Reading the interface of a minibinder against a MoaD/ThiS family protein

The target was a MoaD/ThiS family protein from Brevundimonas: MPKVVMLAELAAIAGWREQNYDVDTLVDLRAQLAKDNPALGERLSASRVRVIVNDVLVHGDQGLNLEDEVAFITPVSGG

The starting design was an 89-residue minibinder: GSSTVFLAIYYDKTDGELSLVRENPDDKEDIDKTINVFEFTITEEDNDYFVLAKDPNGKYLDVDADGEDFTLDDILDDLFDFLKKLLNQ

Predicted structure:
Amino acid sequence: MPKVVMLAELAAIAGWREQNYDVDTLVDLRAQLAKDNPALGERLSASRVRVIVNDVLVHGDQGLNLEDEVAFITPVSGG
Amino acid sequence: GSSTVFLAIYYDKTDGELSLVRENPDDKEDIDKTINVFEFTITEEDNDYFVLAKDPNGKYLDVDADGEDFTLDDILDDLFDFLKKLLNQ
């Protein structure tokens, strides 16, 4: 199962830092996260939240493999 | 469009020195055992900087910056300050 990593304030909202999810795509991951925790789902859809898969920032949907690491991250500088 | 930089900061445990290494070390077995390697992936997009940081054991770190980072050089200064605090320097 892909490993999902929540950093900084996202971990506080999620209540965890690392968790495995049995999902096949990023869209399914986002849907499952929002189903489990609607507040987290809403926060992750914010315009300044990004997804990093295996150290690469990605956009849109893609497939996830069993060894993938998916990190949700916010900007370092708050603007 | 985004741009991504991979870099490391070496911490030498013998003298407490932090040094920036812009090359991503692919073969860590050649690194002196007194050196702790902190790895960073810095992505700039839409005037925001996103920093993915890992400690020497590959565990994710929460980078805490004070929100005055407008350039890559500002980010690097903040990463050095972050590590100094983490390592009690």

The site on the target included strand residues Val5, Arg50, Ile52, Glu69 and Ile73, loop residues Ala8, Arg17, Arg48, Asp55 and Leu57, and the tail from Thr74 to Gly79. The binder met it with its third and fourth strands and nearby loops. All structures and binding outcomes here were predicted, not measured.

The first design had tyrosine in place of Glu45, tryptophan in place of Asp48 and tyrosine in place of Val51. It was predicted to bind far more weakly than the start, and no reliable complex emerged. Glu45 and Asp48 had formed salt bridges with the target's Arg50 and Arg48, and Val51 had rested on its Val76. Removing both negative charges probably hurt, though added bulk could also have mattered.

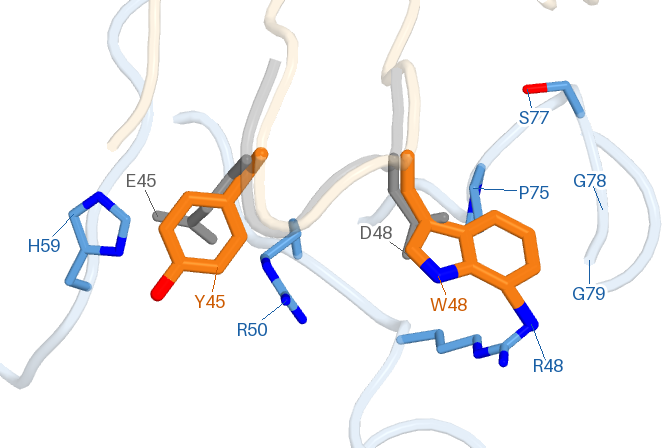
Tryptophan in place of Asp48 and tyrosine in place of Glu45 near the target's Arg48 and Arg50, with old side chains gray, new ones orange and target residues blue. These views use one predicted model apiece and draw its polar contacts as dashes; some don't hold up in repeat predictions, and the text doesn't count them.

With lysine in place of Val51, arginine in place of Leu52 and phenylalanine in place of Asp69, predicted binding was strongly disfavoured. The binder's placement became uncertain. Val51 and Leu52 had lain against the target's Val76 and Ile52, and Asp69 against its Ser77. Long charged side chains plausibly suited the two hydrophobic contacts poorly.

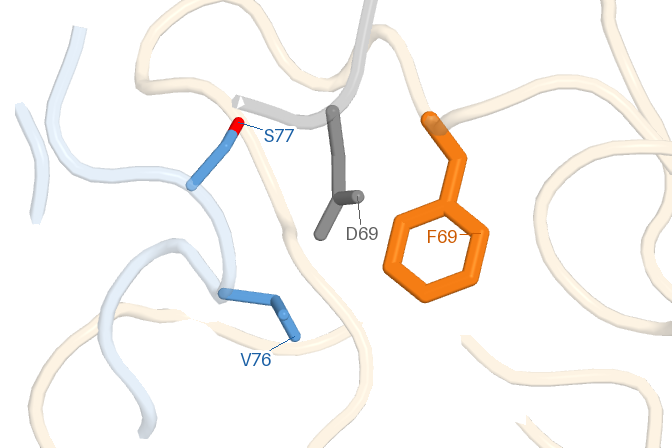
Phenylalanine in place of Asp69, overlaid on the earlier pose, near the target's Val76 and Ser77.

Modelled binding with lysine in place of Asp46, isoleucine in place of Phe50 and glutamate in place of Asp62 worsened sharply. No trustworthy pose remained. Asp46 had paired with the target's Arg50, which lysine would tend to repel, and Asp62 with its Arg17. The ring of Phe50 had covered the target's Arg50, Ile73, Thr74 and Pro75, a patch perhaps too broad for isoleucine.

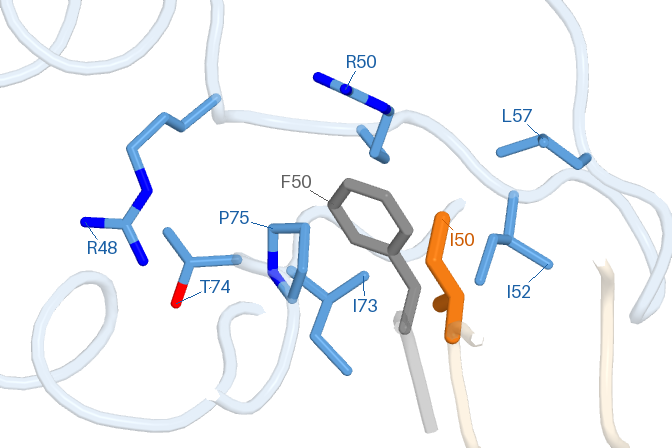
Isoleucine in place of Phe50 near the target's Arg50, Ile73 and Pro75.

Putting serine in place of Thr43, aspartate in place of Tyr60 and alanine in place of Asp62 gave a much weaker predicted binder. Its position was again unresolved. Thr43 had touched the target's Leu57, while Tyr60 had covered its Val5 and Leu7 and hydrogen-bonded to its Glu69. Aspartate would bring a like charge toward Glu69, and alanine could not keep the Arg17 salt bridge.

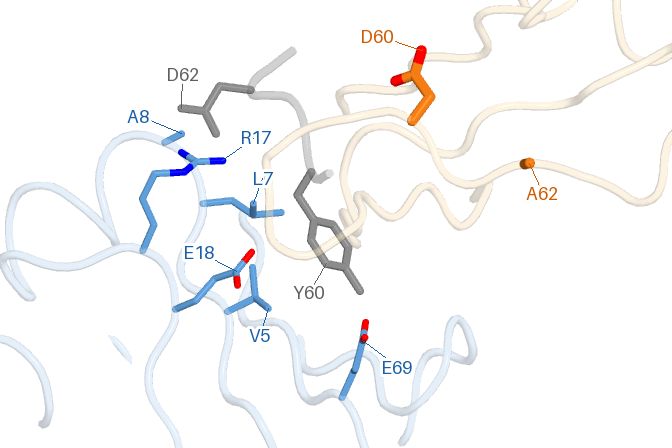
Aspartate in place of Tyr60 and alanine in place of Asp62, overlaid on the earlier pose, near the target's Val5, Arg17 and Glu69.

With arginine in place of Lys54 and lysine in place of Ile75, the binder was expected to underperform the start. Lys54 had paired with the target's Asp55, and arginine reached Glu69 as well. However, helix position 75 gave up its faint contact with the target's Val76, and the binder's Asp46 lost its salt bridge. Extra charge pairing at one position evidently did not guarantee a gain overall.

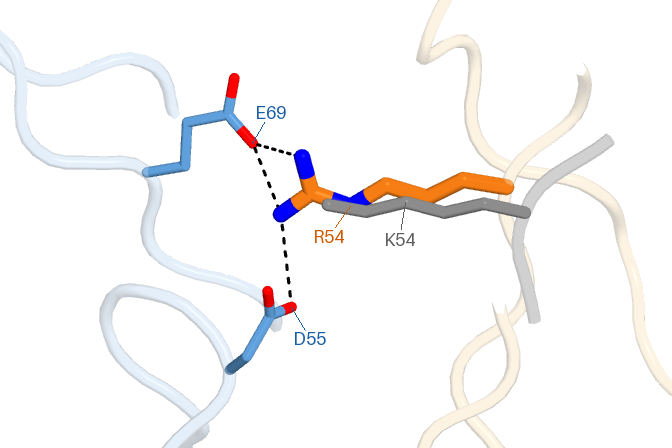
Arginine in place of Lys54 with the target's Asp55 and Glu69.

The design with tyrosine in place of Phe6 and alanine in place of Asp62 was predicted to bind less tightly than the start. Tyr6, on the first strand, only grazed the target's Asp55. Ala62 still touched the target's Ala8 but lost the hydrogen bond to its backbone and the salt bridge to Arg17, a likely cost of removing the carboxylate.

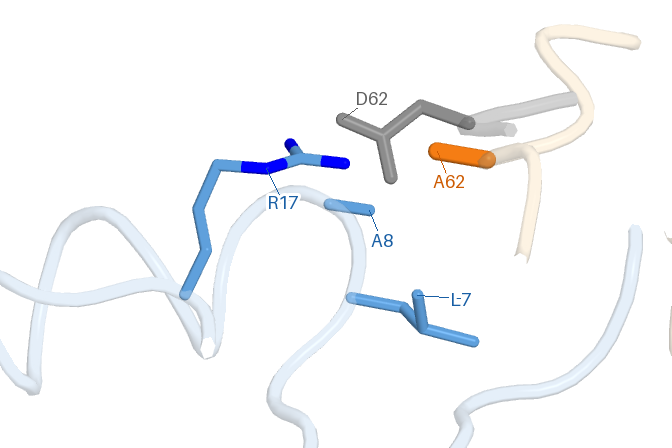
Alanine in place of Asp62 near the target's Ala8 and Arg17.

The binder with leucine in place of Phe50 and tyrosine in place of Gly67 was a far weaker predicted hit. It had no dependable pose. Leucine lacked the flat ring that had lain on the target's Ile73 and Pro75. Gly67 had brushed the target's Ser77 and Gly78, and tyrosine may have crowded or reshaped that binder loop.

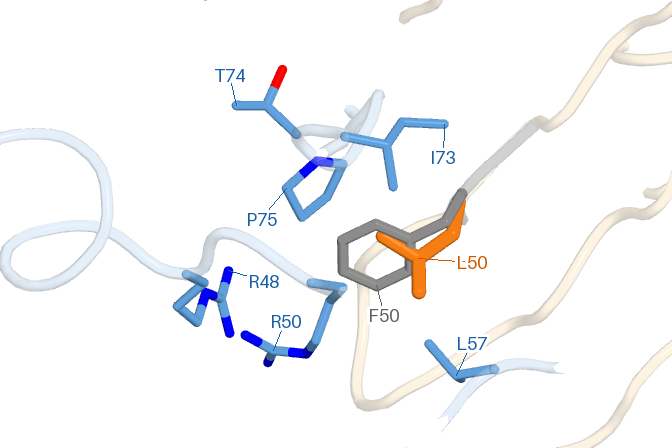
Leucine in place of Phe50 near the target's Arg50, Ile73 and Pro75.

Under asparagine in place of Glu45 and methionine in place of Phe50, the modelled interaction was heavily disfavoured. The complex could not be placed with confidence. Both original residues had engaged the target's Arg50, one by charge and one by packing, which a neutral amide and a flexible chain probably could not reproduce.

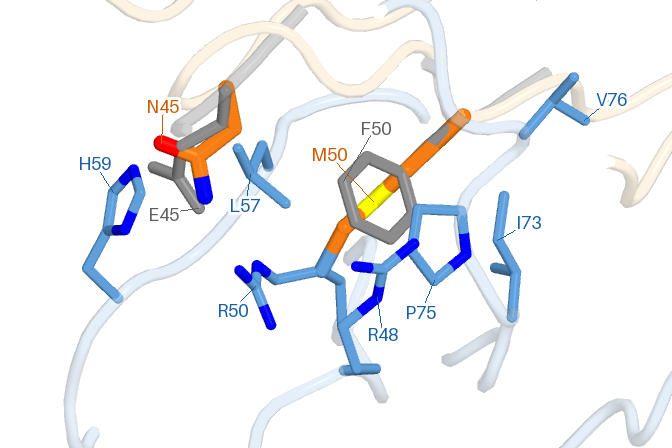
Methionine in place of Phe50 and asparagine in place of Glu45 near the target's Arg50 and His59.

Predicted binding with aspartate in place of Glu45, asparagine in place of Asp48 and glutamate in place of Asp62 worsened. Asp45 and Glu62 kept their salt bridges, but Asn48 offered the target's Arg48 a hydrogen bond without a charge. The hydrogen bond to the target's His59 vanished, as did the binder's Asp46 salt bridge and Tyr60 backbone bond. Even conservative replacements seemed to disturb their neighbours.

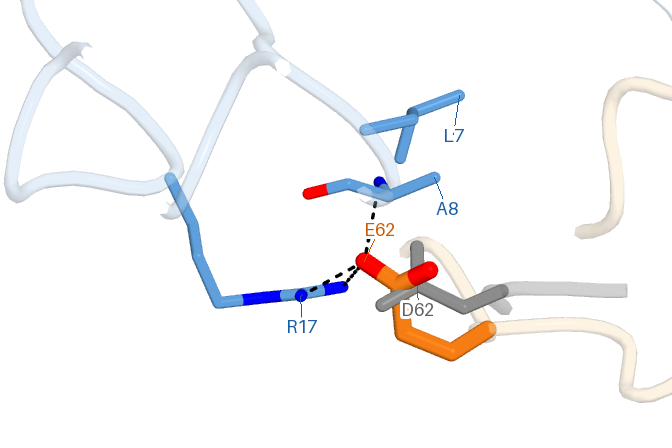
Glutamate in place of Asp62 near the target's Ala8 and Arg17.

Introducing valine in place of Thr43, alanine in place of Leu52 and alanine in place of Leu61 left a much weaker computed binder. Val43 still met the target's Leu57, and position 61 stayed marginal. Ala52 scarcely reached the target's Ile52, where leucine had packed, so an underfilled hydrophobic contact was a plausible cause.

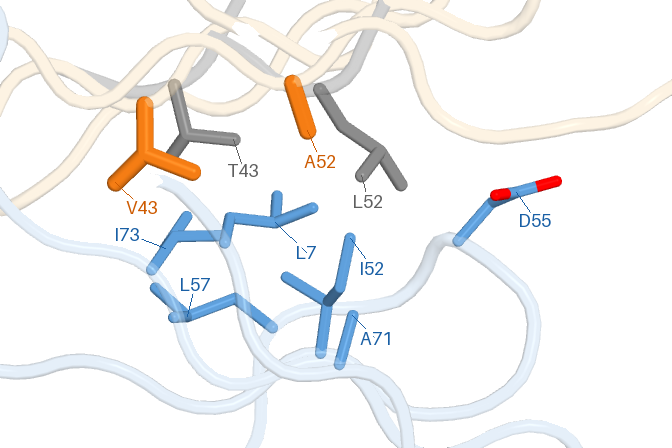
Alanine in place of Leu52 and valine in place of Thr43 near the target's Ile52 and Leu57.

With phenylalanine in place of Ala8 and isoleucine in place of Thr43, the binder was predicted to outbind the start. It became the best design so far, and both replacements were carried forward. The binder's Phe8 made no lasting target contact, but Ile43 reached the target's Ile52 as well as Leu57, suggesting better hydrophobic filling. The binder's Lys28 also paired with the target's Asp55, although its Glu39 came near that same negative charge.

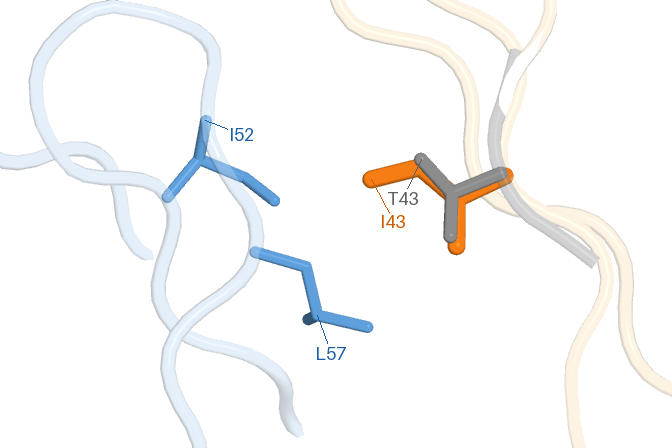
Isoleucine in place of Thr43 with the target's Ile52 and Leu57.

The next design had tyrosine in place of Phe6, valine in place of Thr41 and tryptophan in place of Phe50. It was predicted to bind more tightly than the best design so far, and all three replacements were kept. Trp50 retained the old ring's contacts and extended to the target's Arg48, whose backbone it hydrogen-bonded. Tyr6 bonded to the backbone of the target's Asp55, and Val41 packed against that residue. These gains apparently outweighed losses that included the binder's Asp46 salt bridge. Tyr6 had also appeared in a weaker design, so its own contribution was unclear.

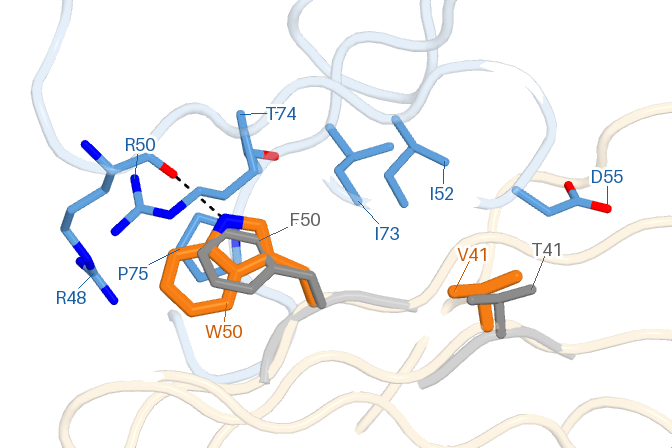
Tryptophan in place of Phe50 and valine in place of Thr41 near the target's Arg48, Arg50, Asp55 and Pro75.

The binder with arginine in place of Tyr6 and histidine in place of Trp50 was a far weaker predicted hit than the best design so far. Arg6 formed a salt bridge with the target's Asp55, but the binder's Lys54 lost its own. His50 no longer reached the target's Arg48 or Thr74, suggesting that a small, polar ring covered too little.

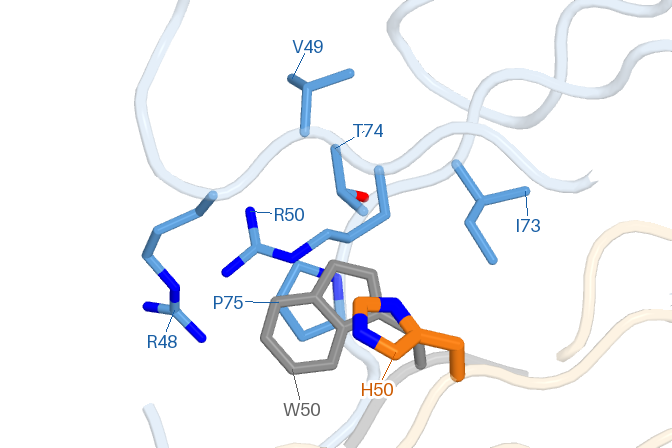
Histidine in place of Trp50 near the target's Arg48, Arg50 and Pro75.

With alanine in place of Phe70 and isoleucine in place of Leu76, predicted binding was favoured, and this became the best design so far. Neither position, one in a loop and one in the helix, touched the target steadily before or after. The binder's Gly67 gained a backbone hydrogen bond with the target's Ser77, and its Glu68 settled against Gly78. The effect was presumably indirect, through repositioning of the loop.

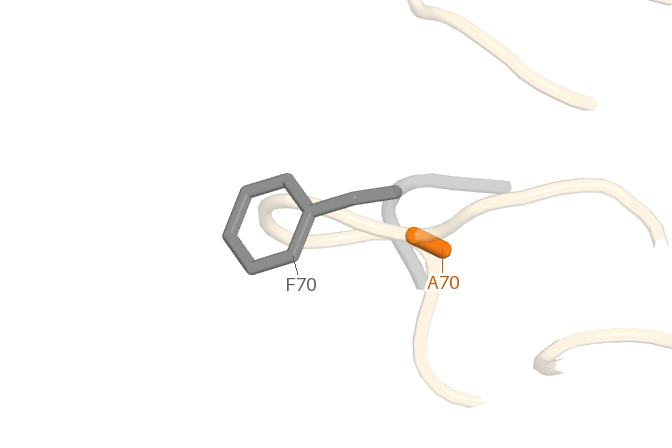
Alanine in place of Phe70, with no target residue near enough to be drawn.

Modelled binding with tryptophan in place of Glu45 and histidine in place of Asp66 worsened. Trp45 lay against the target's Arg50, Leu57 and His59 but gave up the salt bridge, and His66 lost a light contact with the target's tail. Broader packing may have been a poor exchange for charge pairing.

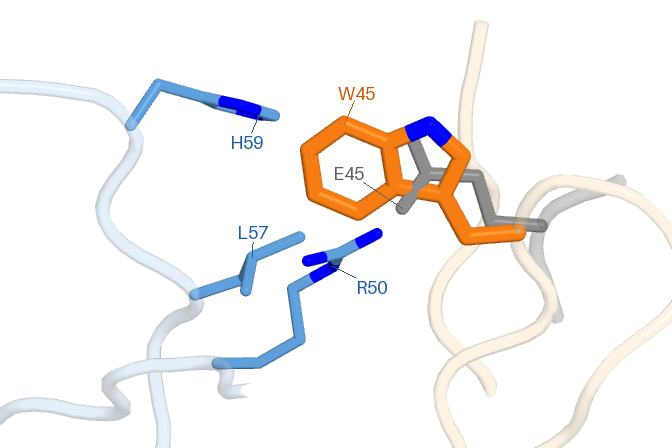
Tryptophan in place of Glu45 with the target's Arg50, Leu57 and His59.

Putting glutamate in place of Asp48 and valine in place of Glu68 left predicted binding about level with the best design so far, and neither was kept. Glu48 preserved the salt bridge to the target's Arg48, and Val68 still touched its Gly78, consistent with the unchanged outcome.

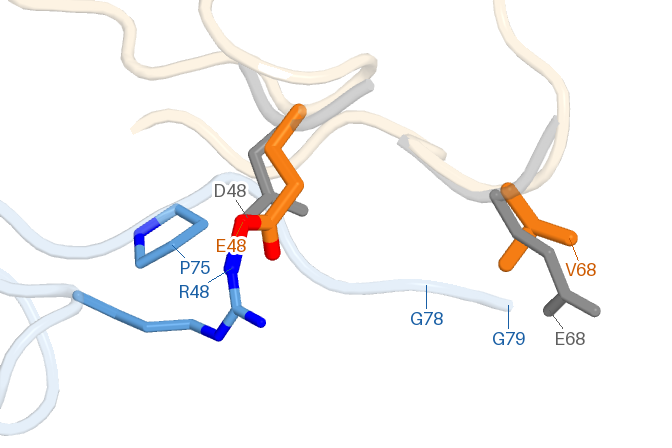
Valine in place of Glu68 and glutamate in place of Asp48 near the target's Arg48 and Gly78.

The best design overall carried Tyr6, Phe8, Val41, Ile43, Trp50, Ala70 and Ile76. It had a confidently modelled interface and was predicted to bind far better than the start: GSSTVYLFIYYDKTDGELSLVRENPDDKEDIDKTINVFEFVIIEEDNDYWVLAKDPNGKYLDVDADGEDATLDDIIDDLFDFLKKLLNQ

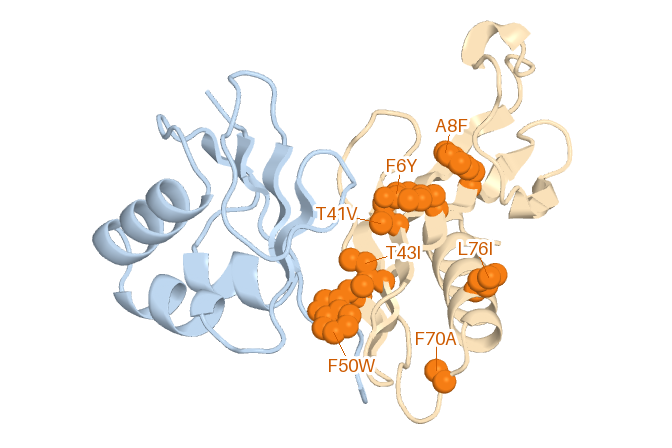
The whole final complex, with the target pale blue, the binder pale orange and side chains that differ from the start as orange spheres.

Because replacements always came in groups, the lessons for single positions remained inferences. The predictions favoured a large aromatic at binder position 50, over the target's Arg50, Ile73 and Pro75, and substantial hydrophobic side chains at binder positions 43 and 52, around its Ile52. They favoured acids at binder positions 45, 48 and 62, facing the target's Arg50, Arg48 and Arg17. The best design also kept Tyr60 on the target's Val5 and Glu69, Val51 on its Val76, and Tyr6, Val41 and Lys54 around its Asp55, while backbone hydrogen bonds held the target's tail. The predictions argued against shrinking binder residues 50, 52 or 60, neutralising those acids, or putting charges into the hydrophobic contacts.